Mutating a nanobody against a Proteiniborus t-SNARE domain protein

The target is the t-SNARE coiled-coil homology domain-containing protein from Proteiniborus.

Target sequence, possibly a single domain: MEDNRTIQEIINQLNMIEKEHQHILEHVNSIDLLMTDDNNGRVKDVDIGRKLDTLKQKIEDVVETSNEITSILNQQM

Starting nanobody binder, numbered sequentially along the chain: QVQLVESGGGLVQAGGSLRLSCAASGITLRNYYTGWYRQAPGKERELVAGIRSGDGSTYYADSVKGRFTISRDNAKNTVYLQMNSLKPEDTAVYYCAAGVARGAPPSYWGQGTQVTVSS

Here is the predicted structure of the unmutated complex.
């Protein structure tokens, strides 16, 4: 097992991954707002909207996995 | 400016029901992981129920499974917590919160609504 100082640095890096994904989510939200401005109510927004929803889910999955790793490492300290 | 406003709390007899609402402005709740947290006096705040962005997959703490239901109305930008079969141990301040994912600290918090369940 790694010593506590190494474990803490890994957790620090995981926390940075989480913070960066918070910023990525804000970009996705900005795109979503631009897509909700009615540009003539065109249907093609439905397909892009589905892809944006998938992108949000992938962001959530990355952060959830990162937090699972942090939880395991905290049990080892 | 982001604002989350909880309502629907109050005093209820054990075995009763309450429905909490969280109306949001400044963000679109379906784009966030949204959750209900509760904090009883002297205890840490805990996630009780949550709903994912997009597909709306739900999470429940074991202590409330089968009794509480989270739902989201995207047209009203509102998330709800239906609480059935309430017990005295459900007594707490309930907070609505939104963030990037379950397990990460939420970015936005409401002010909280008190739920008190009497014997």
């Amino acid at each position: 097992m790694e010593d506590n100082r190494t474990i803490q640095e890994i957790i620090n890096q995981l926390n940075m991954i989480e913070k960066e994904h918070q910023h990525i989510l804000e970009h996705v939200n900005s795109i979503d707002l631009l897509m909700t401005d009615d540009n003539n109510g065109r249907v093609k927004d439905v397909d892009i909207g589905r892809k944006l929803d998938t992108l949000k889910q992938k962001i959530e999955d990355v952060v959830e996995t990162s937090n699972e790793i942090t939880s395991i490492l905290n049990q080892q300290m | 400016q982001v604002q989350l406003v909880e309502s629907g709390g109050g005093l209820v007899q054990a075995g009763g029901s309450l429905r909490l609402s969280c109306a949001a402005s400044g963000i679109t709740l379906r784009n966030y992981y949204t959750g209900w947290y509760r904090q009883a006096p002297g205890k840490e705040r805990e996630l009780v129920a949550g709903i994912r962005s997009g597909d709306g997959s739900t999470y429940y703490a074991d202590s409330v499974k089968g009794r509480f239901t989270i739902s989201r109305d995207n047209a009203k930008n509102t998330v709800y917590l239906q609480m059935n079969s309430l017990k005295p141990e459900d007594t707490a301040v309930y907070y609505c919160a939104a963030g990037v994912a379950r397990g990460a600290p939420p970015s936005y918090w409401g002010q909280g609504t008190q739920v008190t369940v009497s014997s």

All structures and binding changes here are computed predictions, not measurements.

Problem 1. What's the predicted binding verdict on mutating binder Thr28 to Ser?

Solution. Favorable: stronger predicted binding. Neither residue makes steady contact from this CDR1 position. Nearby, binder Asn31 loses a hydrogen bond to target Asn29, and binder Tyr32 stops packing against target Leu25, so the contacts do not explain the gain. This variant becomes the incumbent, the design that the next round modifies and must beat.

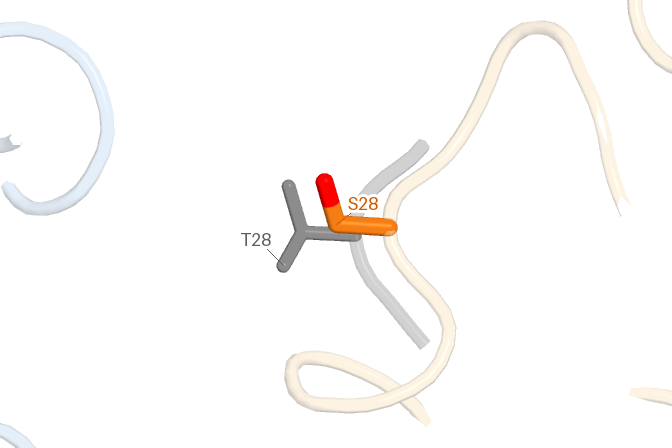
Thr28 to Ser, with the old side chain gray and the new orange; target residues, blue in close-ups, are too distant to appear. These views use one predicted model apiece and draw its polar contacts as dashes; a bond that most other predictions lack is treated as absent in the text.

Problem 2. Are binder mutations Arg52 to Thr, Ser53 to Ala, Gly99 to Lys and Arg102 to Lys predicted to strengthen or weaken binding?

Solution. They are predicted to weaken it greatly, leaving no reliable pose. In the incumbent's CDR2, Arg52 forms salt bridges with target Glu60, Asp61 and Glu64, and Ser53 hydrogen-bonds to target Glu60. Removing partners for this acidic patch may hurt, but the CDR3 mutations at 99 and 102 could also contribute.

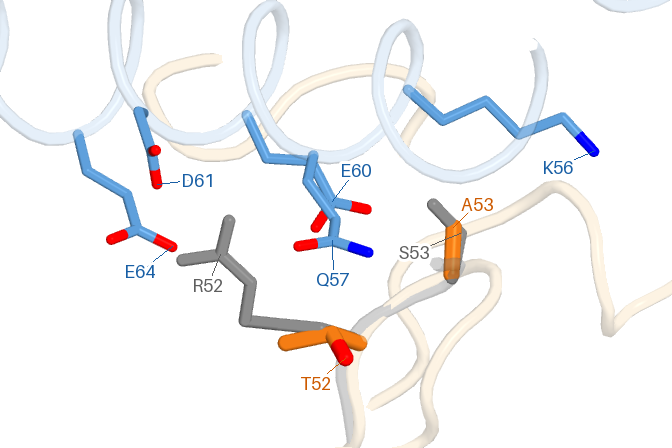
Arg52 to Thr and Ser53 to Ala, overlaid on the incumbent's pose, near target Glu60, Asp61 and Glu64.

Problem 3. Is any binding benefit expected from binder Asn31 to Tyr, Ser53 to Ala, Gly54 to Tyr and Val100 to Leu?

Solution. None; the set is a large predicted liability. The incumbent's Asn31 hydrogen-bonds to target Lys56, and its CDR3 Val100 rests against target Gln22, Leu25 and Val63. Larger residues may fit poorly, but the variant cannot be placed confidently enough to tell.

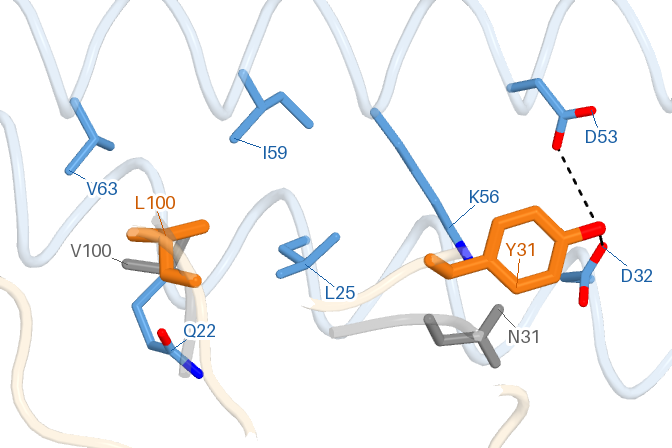
Val100 to Leu and Asn31 to Tyr, with target Leu25, Asp32, Lys56 and Val63.

Problem 4. With Asn31 to Tyr, Gly54 to Tyr, Val100 to Ile and Pro105 to Asn, is the binder predicted to bind more tightly than the incumbent?

Solution. No; predicted binding is far weaker, with no trustworthy pose. Isoleucine preserves valine's branching, and the incumbent's Pro105 only grazes target Glu18 and Gln22. The tyrosines shared with round 3 are suspects, though neither is tested alone.

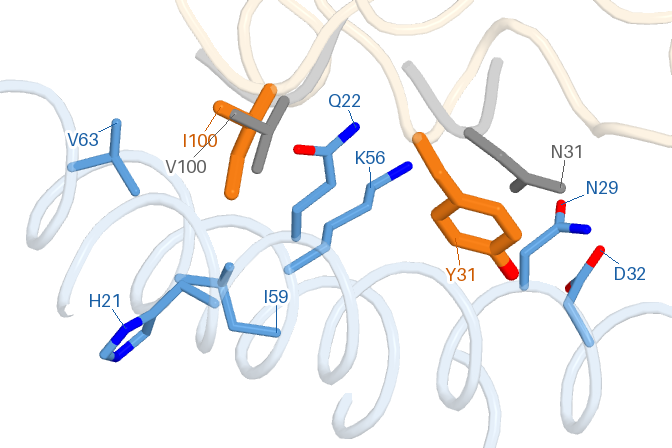
Val100 to Ile and Asn31 to Tyr, with target Gln22, Asn29, Lys56 and Val63.

Problem 5. What is the predicted binding consequence of binder Gly54 to Arg?

Solution. Decline. The predicted loss is large. Glycine lightly touches target Asp53, Gln57 and Glu60, an acidic neighborhood that might seem to suit arginine. This variant has no dependable pose, so contacts cannot explain the result.

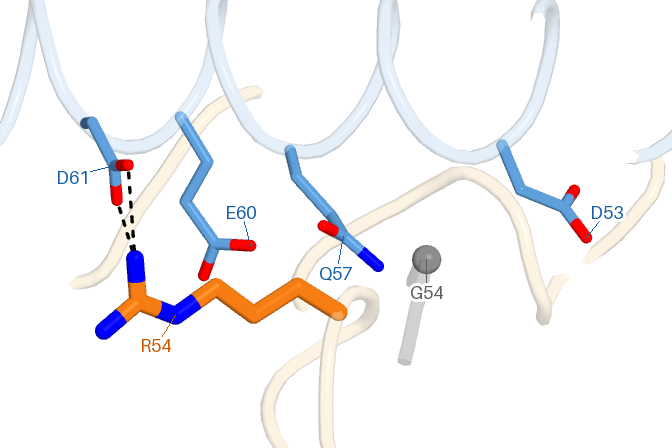
Gly54 to Arg, with target Asp53, Gln57, Glu60 and Asp61.

Problem 6. What's the predicted binding verdict on binder Asn31 to Leu?

Solution. Unfavorable: weaker predicted binding. Asparagine lies against target Asn29 and hydrogen-bonds to target Lys56. Losing its polar side chain may go uncompensated in this design, though leucine's placement is uncertain.

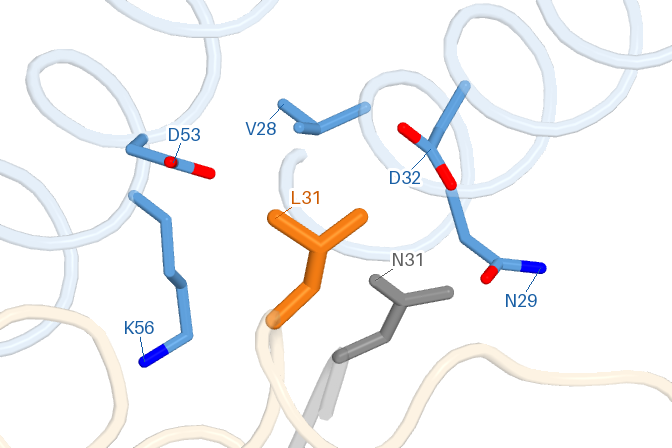
Asn31 to Leu, with target Val28, Asn29, Asp32 and Lys56.

Problem 7. Are binder Asp55 to Gly and Ala104 to Gln predicted to strengthen or weaken binding?

Solution. They are predicted to weaken it sharply. In the incumbent, Asp55 in CDR2 packs against target Gln57, and Ala104 in CDR3 against target Glu18. Glycine could loosen one loop, or glutamine crowd the other; no credible pose emerges to decide.

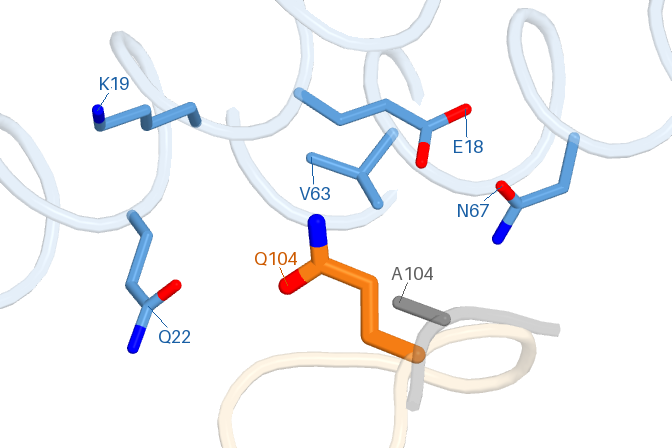
Ala104 to Gln, with target Glu18, Lys19 and Gln22.

Problem 8. Is any binding benefit expected from binder Ala101 to Leu?

Solution. None; it is a major predicted liability. This CDR3 alanine fits against target Glu60 and Val63, whereas the leucine variant finds no convincing pose. The site probably lacks room for the larger side chain.

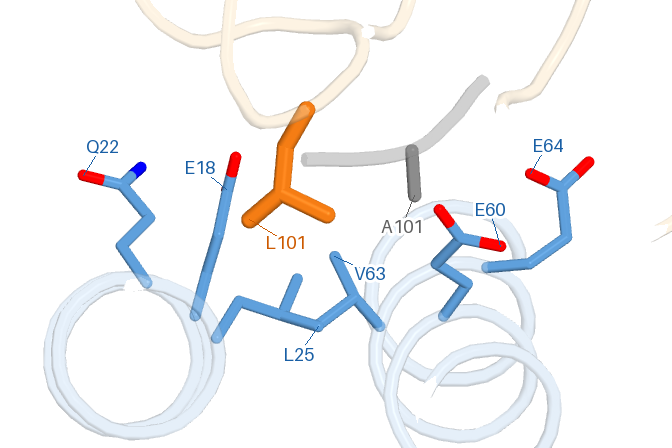
Ala101 to Leu, with target Glu60, Val63 and Glu64.

Problem 9. With Tyr32 to Trp, Gly99 to Ser, Pro105 to Thr and Ser107 to Ala, is the binder predicted to bind more tightly than the incumbent?

Solution. Yes, predicted binding is tighter. In CDR1, tyrosine only brushes target Asn29 and Glu60, while tryptophan's broader ring packs against target Gln22 and Leu25. In CDR3, Thr105 gains a backbone hydrogen bond to target Glu18, plausibly through the amide hydrogen that proline lacks. Binder Ser99 has no steady contact, and Ala107 skims target Gln22. All four carry forward, their contributions unresolved.

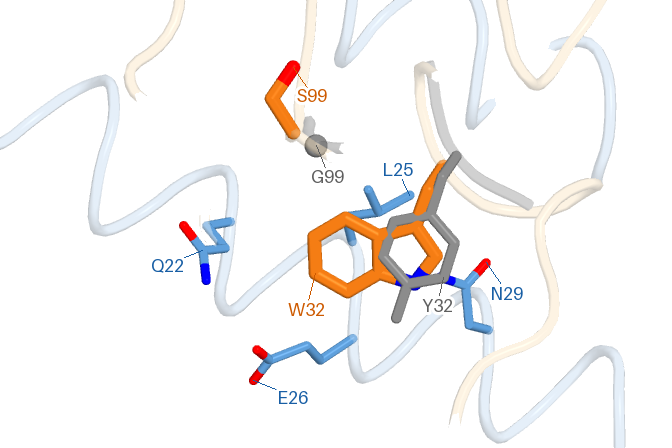
Tyr32 to Trp and Gly99 to Ser, with target Gln22, Leu25, Glu26 and Asn29.

Problem 10. What is the predicted binding consequence of binder Asn31 to Phe?

Solution. Decline. Phenylalanine trades hydrogen bonds with target Asn29 and Lys56 for packing against target Val28, Asp32 and Lys56, while binder residues 26 to 28 gain contact with Asn29. However, binder Arg52 loses its bonds to target Glu60 and the Gln57 backbone, and binder Asp55 stops packing against Gln57. The ring may shift the binder at CDR2's expense.

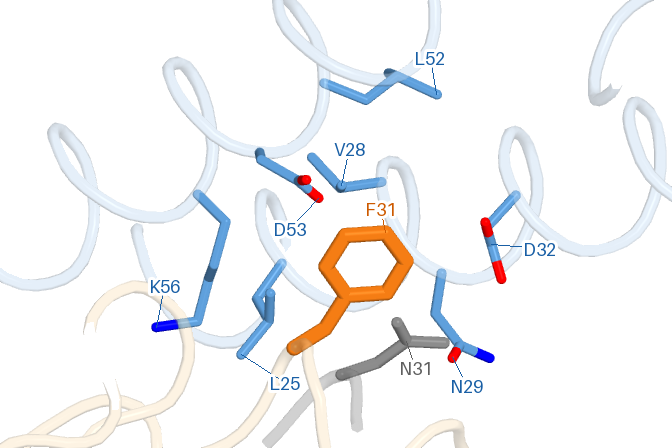
Asn31 to Phe, with target Val28, Asn29, Asp32 and Lys56.

Problem 11. What's the predicted binding verdict on binder Asn31 to Tyr, Trp32 to Tyr, Gly54 to Tyr and Val100 to Leu?

Solution. Unfavorable: much weaker predicted binding, with the pose uncertain. The set removes the tryptophan lying against target Gln22 and Leu25 and repeats three mutations from round 3. Any of these could contribute.

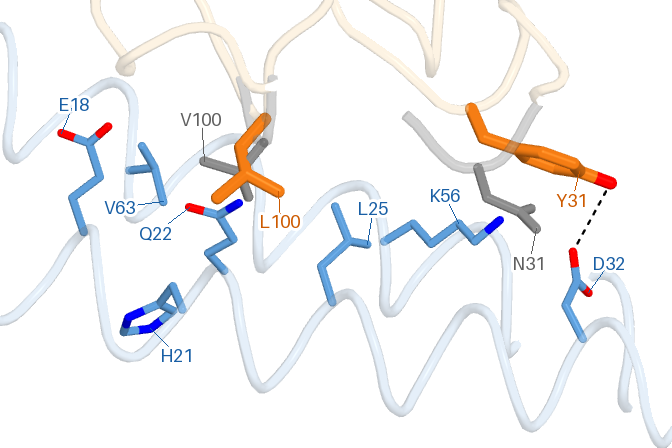
Val100 to Leu and Asn31 to Tyr, with target Gln22, Leu25, Asp32 and Lys56.

Problem 12. Are binder Asn31 to Leu and Gly103 to Thr predicted to strengthen or weaken binding?

Solution. They are predicted to strengthen it, and both are kept. In CDR3, Thr103 retains glycine's backbone hydrogen bond to target Asn67 and adds packing and a side-chain hydrogen bond there. Binder Leu31 leaves target Asn29 for Val28 and Asp32 and makes a backbone hydrogen bond to target Lys56. Binder residues 26 to 28 take up Asn29, although CDR2 loses hydrogen bonds to target Gln57 and Glu60. Leucine alone loses in round 6, but on a different incumbent, so threonine cannot take sole credit.

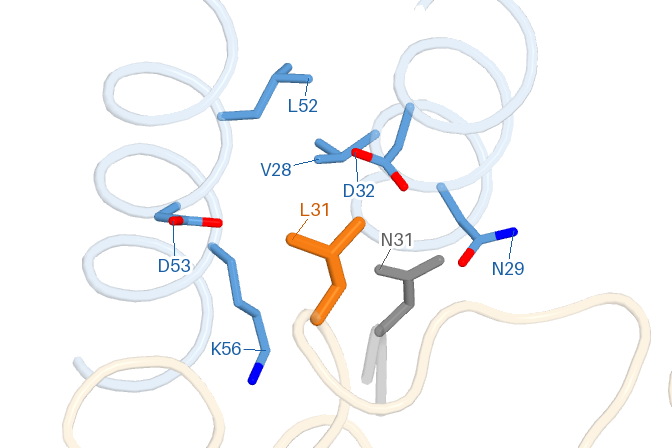
Asn31 to Leu, with target Val28, Asp32 and Lys56.

Problem 13. Is any binding benefit expected from binder Arg30 to Lys and Tyr108 to Lys?

Solution. None; the pair is a predicted liability. In CDR1, Arg30 forms salt bridges with target Asp32 and Asp53, but the shorter lysine keeps only Asp32. In CDR3, Lys108 loses tyrosine's hydrogen bond to target Glu26. Reach and shape seem to matter alongside charge.

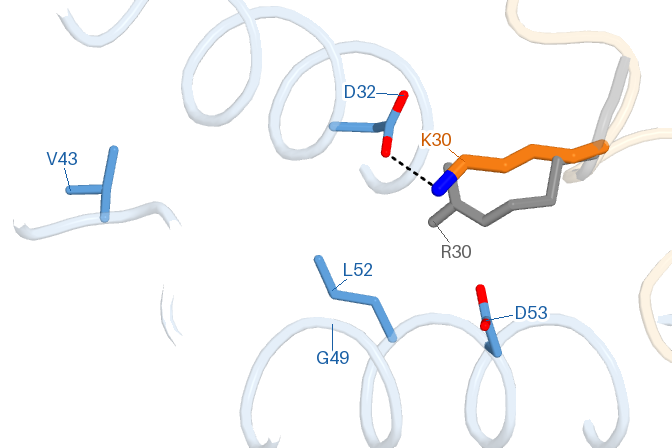
Arg30 to Lys, with target Asp32 and Asp53.

Problem 14. With Gly26 to Arg and Gly54 to Arg, is the binder predicted to bind more tightly than the incumbent?

Solution. Yes, predicted binding is tighter, and both join the incumbent. Where glycine has no steady contact, binder Arg54 forms salt bridges with target Glu60 and Asp61, lies against target Gln57 and hydrogen-bonds to its backbone. Binder Arg26 simply keeps the backbone hydrogen bond to target Asn29. The contrast with round 5 suggests that Arg54 depends on Arg26 or on the intervening mutations.

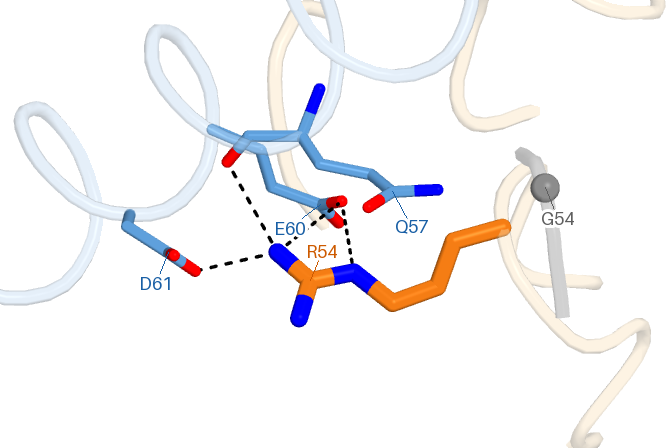
Gly54 to Arg, with target Gln57, Glu60 and Asp61.

Problem 15. What is the predicted binding consequence of binder Arg26 to Val, Arg30 to Trp, Arg54 to His and Ala104 to Pro?

Solution. Decline. The predicted drop is steep, and no reliable pose remains. Losing the arginines that pair with target Asp32, Asp53, Glu60 and Asp61 is a plausible cause, though proline could also distort CDR3 beside target Glu18.

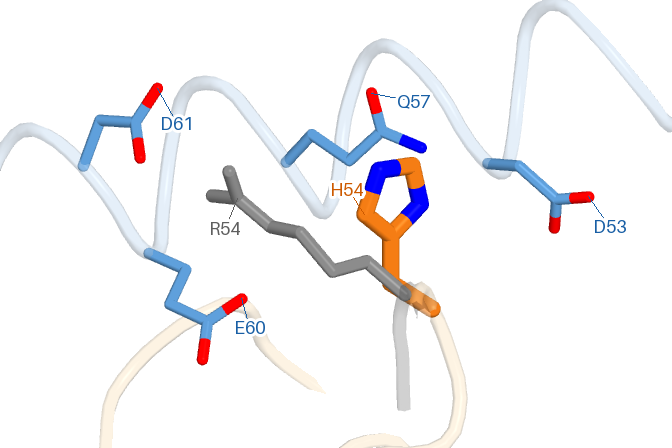
Arg54 to His, overlaid on the incumbent's pose, near target Gln57, Glu60 and Asp61.

Problem 16. What's the predicted binding verdict on binder Trp32 to Tyr, Ser99 to Gly, Ala101 to Gly and Thr103 to Phe?

Solution. Unfavorable: far weaker predicted binding. The set removes the tryptophan contacting target Leu25, Glu26 and Asn29 and the hydroxyl bonded to target Asn67, while the glycines may slacken CDR3. Without a dependable pose, the cause stays open.

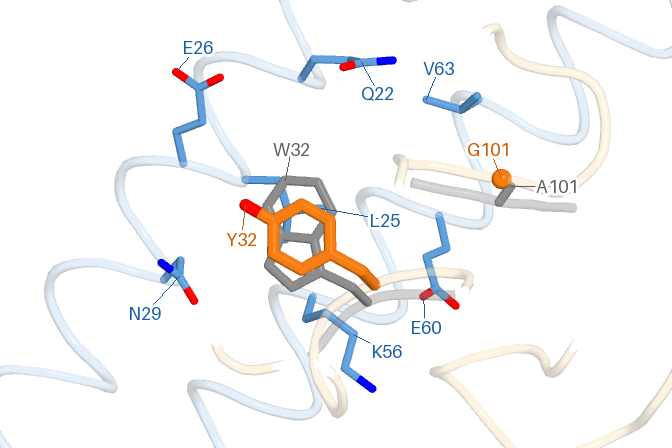
Trp32 to Tyr and Ala101 to Gly, with target Leu25, Glu26, Asn29 and Val63.

Problem 17. Are binder Ser99 to Glu and Val100 to Phe predicted to strengthen or weaken binding?

Solution. They are predicted to weaken it severely, leaving the pose in doubt. Binder Val100 nestles among target Gln22, Leu25, Ile59 and Val63, where phenylalanine may not fit. Glutamate replaces a serine without steady contacts and may be repelled by the acidic target.

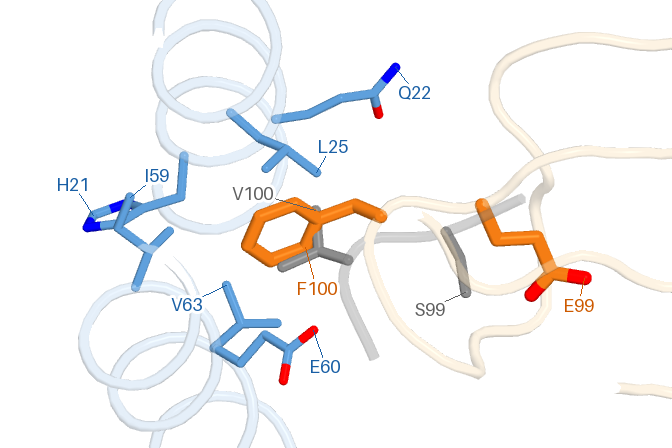
Val100 to Phe and Ser99 to Glu, with target Leu25, Ile59, Glu60 and Val63.

The best design, from round 14, is predicted to bind far better than the start, in a confident pose: QVQLVESGGGLVQAGGSLRLSCAASRISLRLWYTGWYRQAPGKERELVAGIRSRDGSTYYADSVKGRFTISRDNAKNTVYLQMNSLKPEDTAVYYCAASVARTATPAYWGQGTQVTVSS

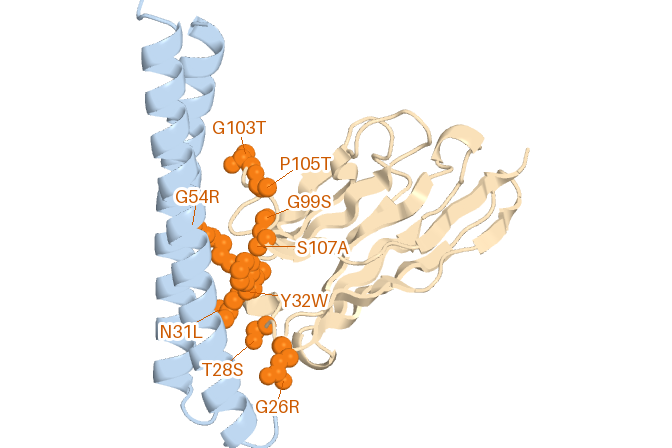
The final complex, with the target pale blue, the binder pale orange and side chains that differ from the start as orange spheres.

Against this helical, acidic surface, the predictions favor binder arginines at 30, facing target Asp32 and Asp53, and at 52 and 54, facing target Glu60, Asp61 and Glu64. For packing, they favor binder Leu31 against target Val28, Trp32 against target Leu25, and a compact Val100 among target Leu25, Ile59 and Val63. Hydrogen bonds complete the interface: binder Thr103, the Thr105 backbone and Tyr108 meet target Asn67, Glu18 and Glu26, respectively.

The predictions disfavor leucine at binder position 101 and aromatic residues at 31. Every variant that enlarges Val100 or replaces an interface arginine also loses, though always with other mutations present. Leu31 and Arg54 each lose alone yet belong to later winning pairs, so the predictions favor them only in a suitable context.